The target is a DUF2141 domain-containing protein from Winogradskyella.

Target sequence: MRTLSIILLSSLILLFSKENLTSNSQNATLEIRVTNIKKLKGNLMVAVFDAESKFLKDYSFAKRKKVSAKEHILVFEDLPQGTYAVSIFHDENSNNKLDSNFLGIPKEPYGFSNNPSTLFGPPSYEKAAFKIDEAIKTITVEL

Starting binder: QESRLTRLLREYFFERLRLWQERLDRKMQEDPEVVIEALIEDAKRRNPGISERELEELREEIEAEVEVRRAARQ

Modelled complex:
Amino acid sequence: MRTLSIILLSSLILLFSKENLTSNSQNATLEIRVTNIKKLKGNLMVAVFDAESKFLKDYSFAKRKKVSAKEHILVFEDLPQGTYAVSIFHDENSNNKLDSNFLGIPKEPYGFSNNPSTLFGPPSYEKAAFKIDEAIKTITVEL
Amino acid sequence: QESRLTRLLREYFFERLRLWQERLDRKMQEDPEVVIEALIEDAKRRNPGISERELEELREEIEAEVEVRRAARQ
Repeated sequence: MRTLSIILLSSLILLFSKENLTSNSQNATLEIRVTNIKKLKGNLMVAVFDAESKFLKDYSFAKRKKVSAKEHILVFEDLPQGTYAVSIFHDENSNNKLDSNFLGIPKEPYGFSNNPSTLFGPPSYEKAAFKIDEAIKTITVEL
Repeated sequence: QESRLTRLLREYFFERLRLWQERLDRKMQEDPEVVIEALIEDAKRRNPGISERELEELREEIEAEVEVRRAARQ
């Protein structure tokens, strides 16, 4: 009984390992729920960073989504598992002007993964970073 | 479409975030009271329904953090 169980378990582990080696099954889907959208106009500008050196400098993936609801879900497919950060900017007027106060604080809504405080400036990568270690990762970013 | 998105993110959003960080850091060393008041005014603008109690708690938090950040620059 135990000998058969050990053999069957080993065979199942081997088969599973073989399929993983040939299927590139480590890729994941990232779902980003964007909430607290205040104005139903303009576009969400969503940027995904796959390295700290890129954070808030050069995106790895990005999407633009026309706003039509108070919440939106944006989906990024075929992402390798790993560590990521997300920034979101709501370009309400598409005016491309620097609308900010004398400290440079943006007037347009924005948000970051993990919803860190932005009271004293943009967050560090460490505070915004999250791990994708499953086939579907869902995060919520509040604007 | 991609070049427009790249331009908006780099030149409009990321550059504004960089300028924000630089200006905040500089002003905090030069004139911390101006920074405290500006952060309070921004909080009122972003949260028009903020209560007086919440605003006083936020001011205390801002004042404490400003003190820490100024001391770290010694």

All structures and binding effects here are computed, not measured.

## Round 1

Where does the binder with p.Glu2Arg and p.Ile62Met land relative to the working design, initially the starting sequence?

Result: On par in predicted binding, so neither mutation is kept. Arg2 loses Glu2's hydrogen bond to target Tyr59. In the binder's third helix, Met62 preserves the hydrophobic contact with target Leu119 and Phe120.

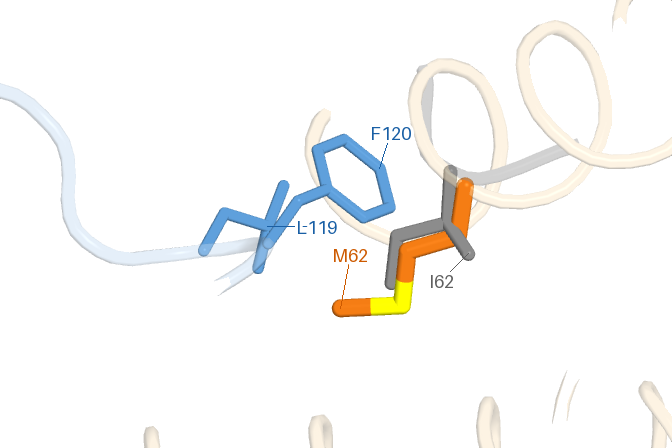
Close-up of p.Ile62Met by target Leu119 and Phe120, with the old side chain gray, the new one orange and target residues blue. Dashes in these pictures mark polar contacts in a single prediction; only those that persist from model to model count as bonds in the text.

## Round 2

Do p.Leu8Met, p.Phe14Leu and p.Arg23Glu reduce predicted affinity?

Result: Yes, it seems to decrease. In the binder's first helix, Leu14 retains target Phe49 and Leu56 but loses Lys57, perhaps through its shorter reach. Met8 adds target Asn96, and Glu23 still meets target Leu103.

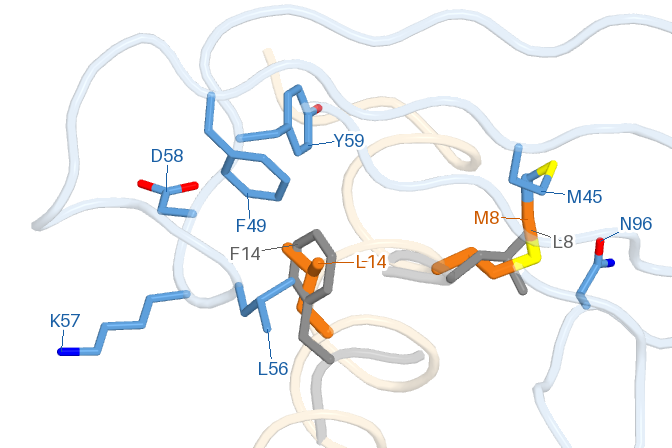
Shown are p.Phe14Leu and p.Leu8Met near target Met45, Phe49, Leu56, Lys57 and Asn96.

## Round 3

Would the variant with p.Leu9Ile, p.Ile62Lys and p.Glu65Asp bind the target better or worse than the working design?

Result: Far worse in the prediction, with no reliable placement of the binder. The original residues touch target Ala47 and Tyr59 (Leu9), Leu119 (Ile62) and Phe120 (Ile62 and Glu65). Lysine's charge may suit that last hydrophobic patch poorly, but the cause is unresolved.

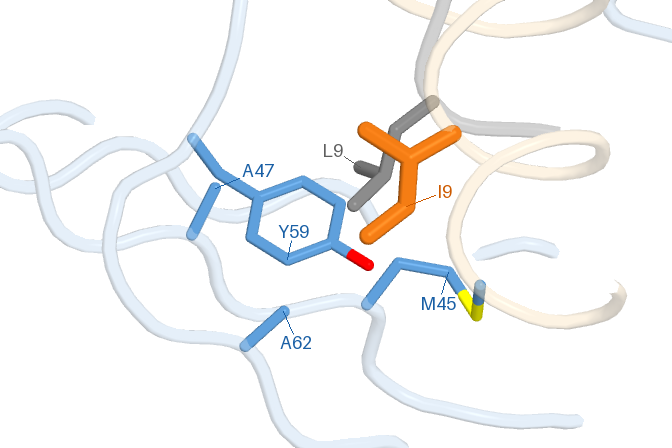
The site of p.Leu9Ile, with target Met45, Ala47, Tyr59 and Ala62.

## Round 4

True or false: p.Phe13Met, p.Lys27Phe and p.Met28Tyr weaken predicted binding.

Result: True, it weakens. Met13 keeps target Phe89 but trades Tyr110 for Met45 and Ala47. Phe27 and Tyr28 retain target Leu103 and Phe120 respectively, so the lost aromatic ring at binder position 13 is a plausible cause.

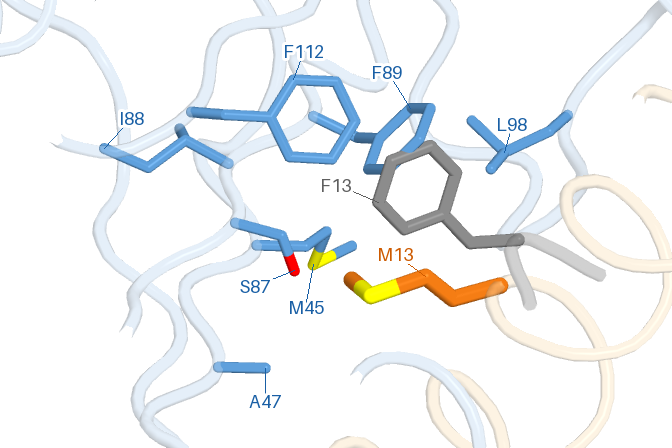
Shown is p.Phe13Met among target Met45, Ala47 and Phe89.

## Round 5

Where do p.Gln1Met and p.Arg45Glu leave the binder relative to the working design?

Result: Level in computed binding; neither is kept. Met1 has no lasting target contact. In the second helix, Glu45 only grazes target Lys107, against which Arg45 rested, so the opposite charges yield no salt bridge.

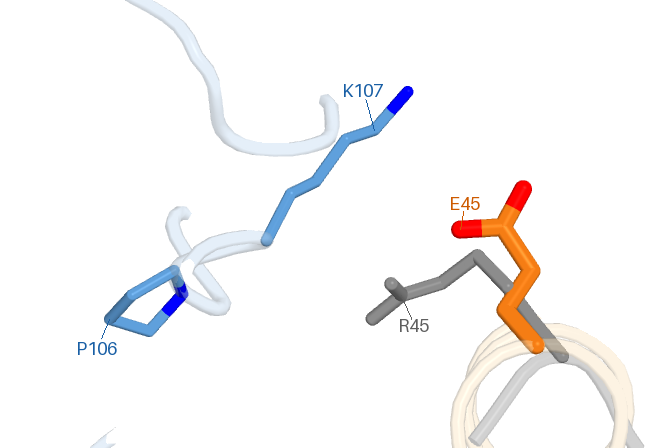
Close-up of p.Arg45Glu beside target Pro106 and Lys107.

## Round 6

Do p.Leu9Met and p.Arg10Lys lower affinity?

Result: No, predicted affinity holds steady, and the working design stands. Flexible Met9 adds target Met45 and Val46 to Ala47 and Tyr59, without evident benefit. Lys10 keeps the positive charge and the salt bridge to target Asp58.

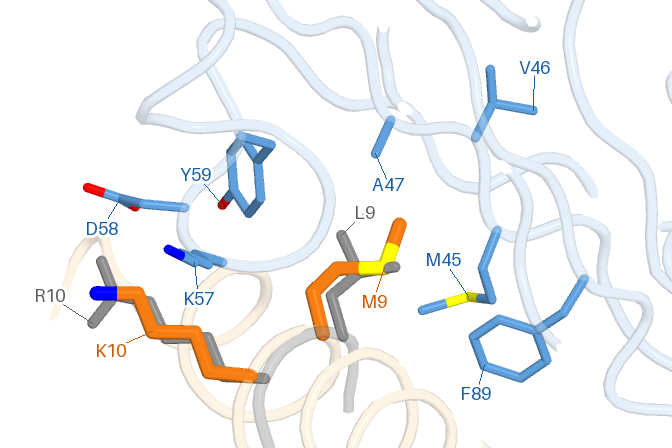
Shown are p.Leu9Met and p.Arg10Lys with target Met45, Val46, Ala47, Asp58 and Tyr59.

## Round 7

Would a variant with p.Leu5Lys and p.Arg69Asp bind better or worse than the working design?

Result: Worse, as modelled. Lys5 gives up Leu5's packing on target Met45, Ala62 and Lys63, merely brushing Asn96. The short Asp69 loses target Phe120. Either loss of nonpolar contact could matter.

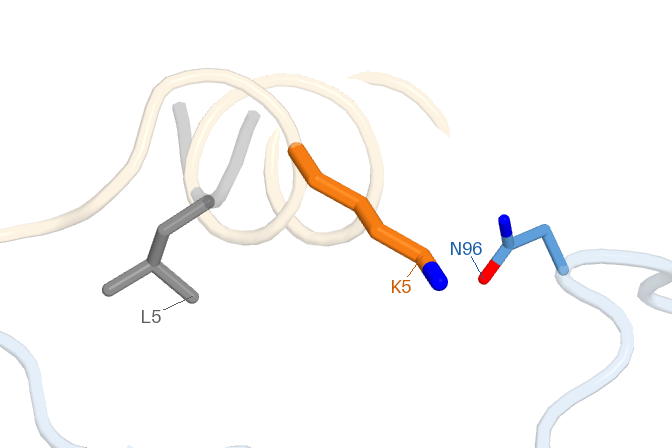
Shown is p.Leu5Lys near target Asn96, with the old binder laid onto the new pose.

## Round 8

True or false: with p.Phe14Arg and p.Arg23Asp, the binder is expected to hold less tightly.

Result: True, by a large margin, and no dependable complex emerges. Phe14 had covered target Phe49, Leu56 and Lys57, while Arg23 lay against target Leu103. A charged side chain probably replaces that ring poorly, though Asp23 may contribute.

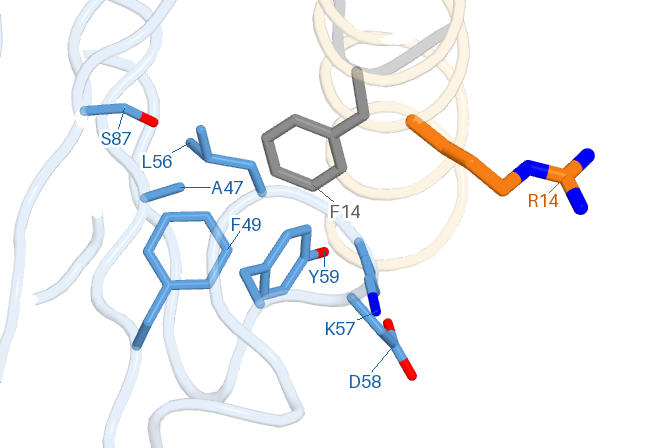
The site of p.Phe14Arg, with target Phe49, Leu56, Lys57 and Asp58.

## Round 9

Where does the p.Phe14Tyr and p.Ile62Leu variant land against the working design?

Result: Below it in predicted binding. Leu62 keeps target Leu119 and Phe120, but Tyr14 loses target Phe49 and Leu56, retaining Lys57. This hydrophobic spot may accommodate even an added hydroxyl poorly.

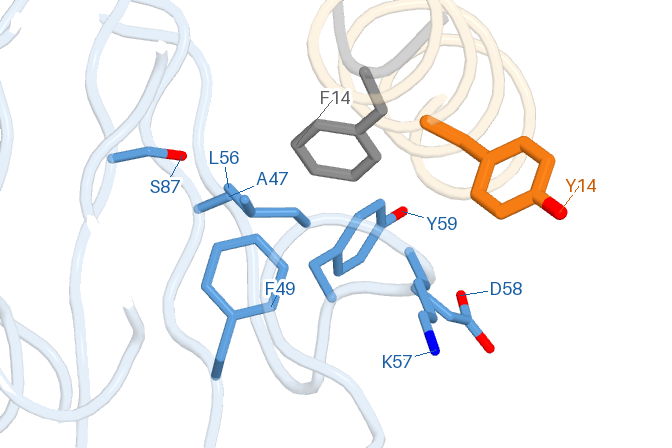
Close-up of p.Phe14Tyr by target Phe49, Leu56 and Lys57.

## Round 10

Do p.Trp20Val, p.Ile62Leu and p.Glu65Gln reduce affinity?

Result: Yes, predicted affinity falls sharply. Trp20's broad ring spans target Gly104, Ile105, Pro106, Tyr110, Thr118, Gly121 and Pro122; small Val20 reaches only Ile105. Leu62 and Gln65 keep their target partners, making the missing tryptophan the likeliest explanation.

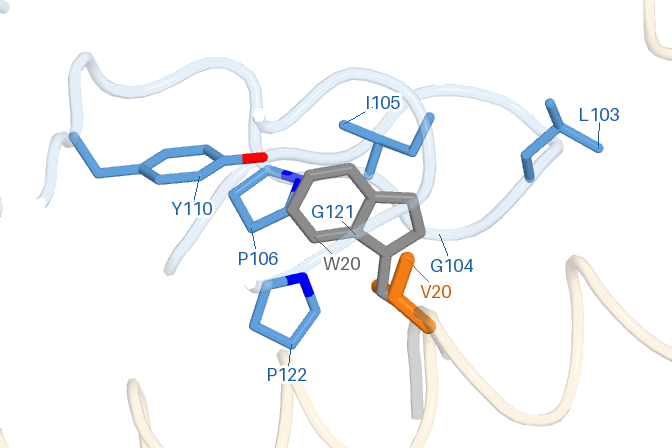
Shown is p.Trp20Val amid target Gly104, Ile105, Pro106, Tyr110, Gly121 and Pro122.

## Round 11

Would the p.Phe13Ile and p.Ile62Gln variant bind better or worse than the working design?

Result: Worse, by computation. Ile13 keeps target Phe89 but exchanges Tyr110 for Met45, again suggesting that a ring fits better. Gln62 still meets target Leu119 and Phe120, though its polar amide may also carry a cost.

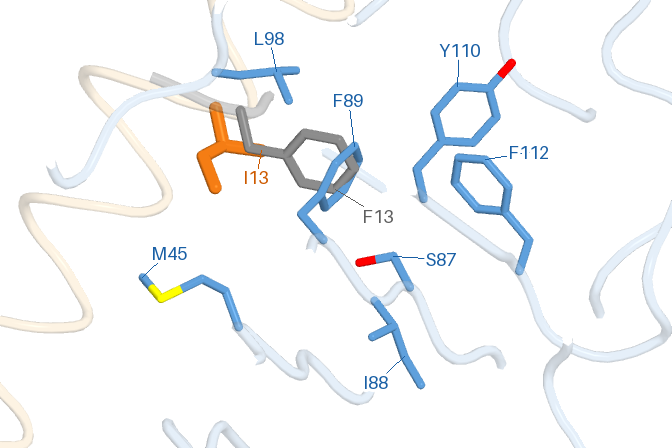
Close-up of p.Phe13Ile with target Met45, Phe89 and Tyr110.

## Round 12

True or false: p.Gln1Trp and p.Leu9His loosen predicted binding.

Result: False; it is roughly equal, and neither is adopted. Trp1 finds no stable partner. His9 adds target Met45 and Phe89 to Ala47 and Tyr59, so a ring fits here, although its polarity may offset the extra contact.

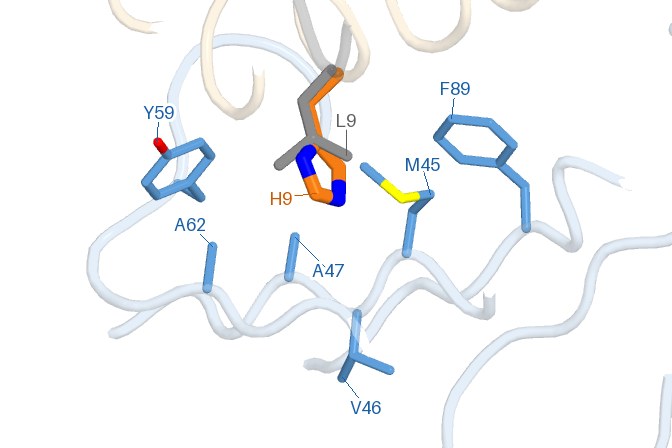
Shown is p.Leu9His among target Met45, Ala47, Tyr59 and Phe89.

## Round 13

Where do p.Leu9Phe and p.Phe13Tyr place the binder relative to the working design?

Result: Above it in predicted binding, and both carry forward. Phe9 extends beyond target Ala47 and Tyr59 to Met45, Val46, Ala62 and Phe89, a largely hydrophobic strand surface. Tyr13 leaves target Tyr110 but keeps Phe89 and hydrogen bonds to Ser87 and the Ile88 backbone. Fuller packing and the new hydroxyl may both help.

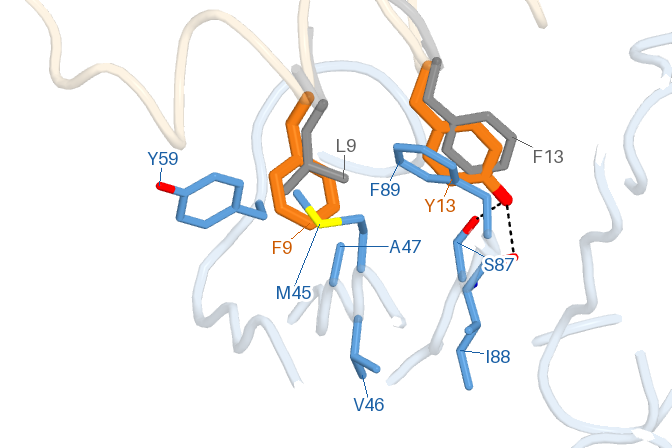
Shown are p.Phe13Tyr and p.Leu9Phe against target Met45, Ala47, Tyr59, Ser87, Ile88 and Phe89.

## Round 14

Do p.Leu5Phe and p.Tyr13Lys reduce affinity?

Result: Yes, modelled affinity drops. Lys13 gains a salt bridge to target Glu108 but loses the hydrogen bonds to Ser87 and Ile88, apparently a poor exchange. Phe5, like Leu5 in the working design, only skims the target.

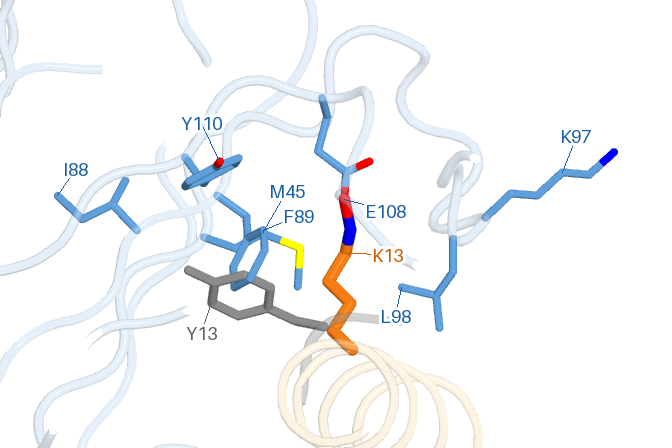
Close-up of p.Tyr13Lys with target Ile88, Phe89, Leu98 and Glu108.

## Round 15

Would the variant with p.Phe9Leu and p.Tyr12Trp bind better or worse?

Result: Worse than the working design, as predicted here. Leu9 retains only target Tyr59 and Phe89. Trp12 loses Tyr12's hydrogen bonds to target Asp91 and Glu108 and scarcely meets Asn96 and Lys97. Both positions shed contacts, so neither can be blamed alone.

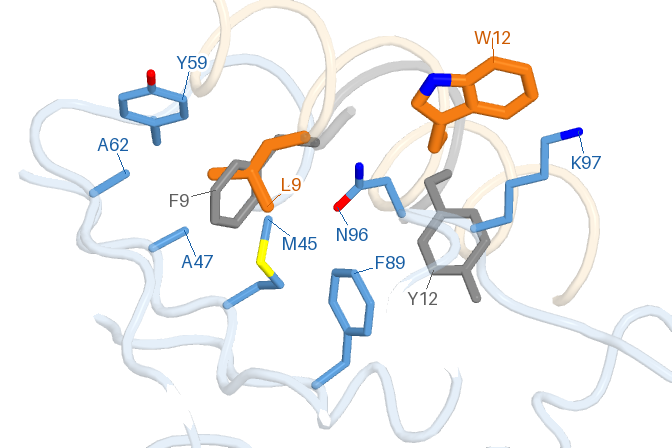
Shown are p.Phe9Leu and p.Tyr12Trp near target Ala47, Tyr59, Phe89, Asn96 and Lys97.

## Round 16

True or false: p.Ser3Thr, p.Leu8Gly and p.Lys27Arg make computed binding less tight.

Result: True. Gly8 loses target Met45, and glycine's flexibility may also destabilize the first helix. Thr3 loses a faint contact with target Tyr59, while Arg27 adds target Phe102 to Leu103.

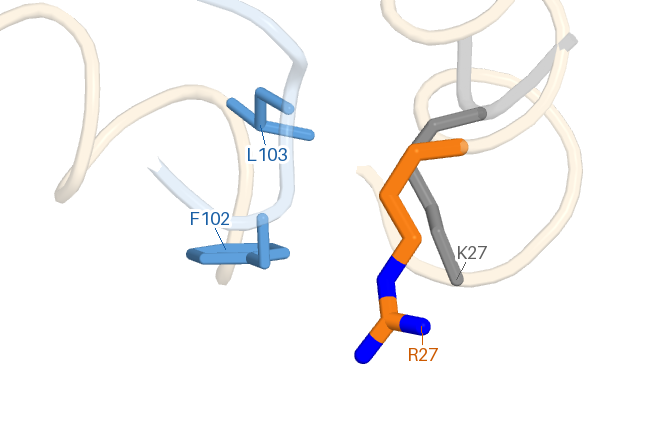
Close-up of p.Lys27Arg beside target Phe102 and Leu103.

## Round 17

Where does the binder with p.Thr6Ser, p.Leu39Ile and p.Glu52Arg stand against the working design?

Result: Ahead in predicted binding, and all three are kept. In the second helix, Ile39 adds target Leu119 to Phe120, although binder Ile62 loses Leu119. Ser6 still hydrogen bonds to target Tyr59, now through its backbone, and position 52 remains without steady target contact. These small shifts leave the gain unexplained.

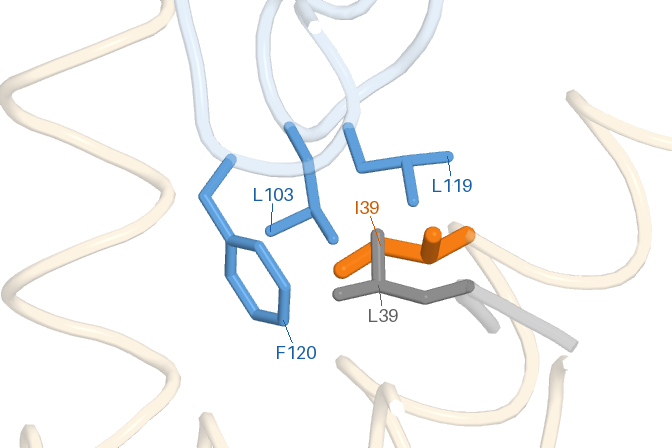
Shown is p.Leu39Ile with target Leu103, Leu119 and Phe120.

## Round 18

Do p.Ser6Val, p.Phe14Arg and p.Ile62Leu diminish affinity?

Result: Yes, it is predicted to decline. Arg14 forms a salt bridge with target Asp58 but abandons Phe14's broad packing, including Ala47, Phe49, Leu56 and Tyr59. Charge again seems a poor substitute for that ring. Val6 also loses the hydrogen bond to target Tyr59, while Leu62 keeps target Phe120.

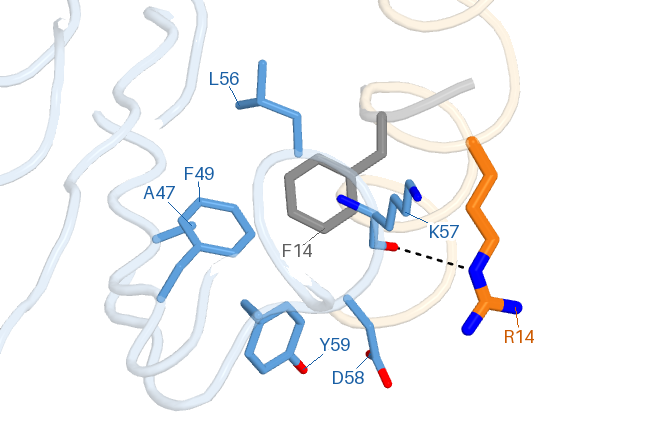
Close-up of p.Phe14Arg among target Phe49, Leu56, Asp58 and Tyr59.

## Round 19

Would the variant with p.Leu8Ile and p.Asp42Ala bind the target better or worse than the working design?

Result: Better, according to the prediction, and both mutations are retained. Ile8 touches target Asn96 as Leu8 did, while Ala42 largely withdraws from target Ile105. Binder Arg46 gains a hydrogen bond to the target's Tyr110 backbone as other nearby bonds disappear. Removing a charge beside hydrophobic Ile105 could help, but the contacts offer no clear explanation.

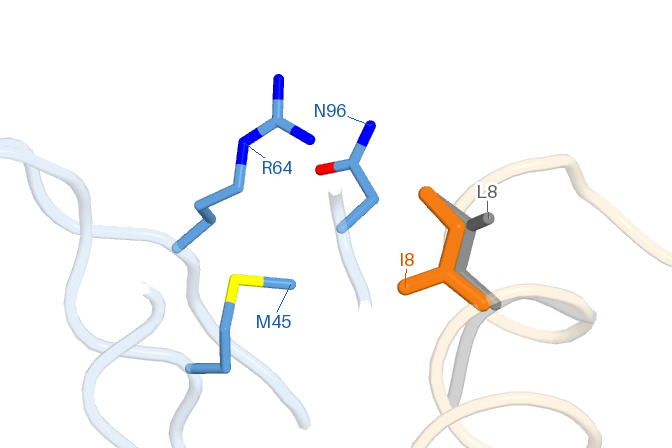
Shown is p.Leu8Ile near target Met45, Arg64 and Asn96.

## What the target wants

The best design combines the mutations of rounds 13, 17 and 19 and is predicted to bind far better than the starting one.

Final binder: QESRLSRIFREYYFERLRLWQERLDRKMQEDPEVVIEAIIEAAKRRNPGISRRELEELREEIEAEVEVRRAARQ

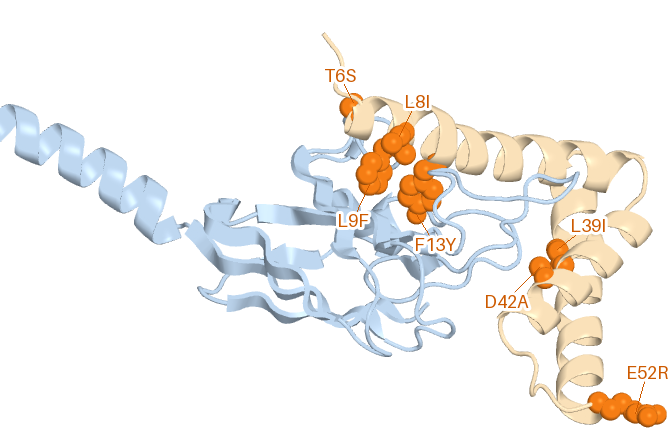
The whole final complex, with the target pale blue, the binder pale orange and side chains that differ from the start as orange spheres.

The predictions favor a row of aromatic residues along the binder's first helix: Phe9 on the target strands around Met45 and Ala47, Tyr13 hydrogen bonding to target Ser87 and Ile88, Phe14 over target Phe49 and Leu56, and Trp20 against the target loops around Pro106 and Pro122. They also favor keeping binder Tyr12, a small polar residue at position 6 beside target Tyr59, and hydrophobic Leu24, Met28, Ile39 and Ile62 around target Phe120.

Because the mutations come in groups, individual effects remain inferences. On that basis, the predictions disfavor shrinking binder Trp20, replacing Phe14, removing the ring at position 13, or putting glycine at position 8. Above all, they argue against exchanging broad aromatic packing for a charge, even when a salt bridge forms.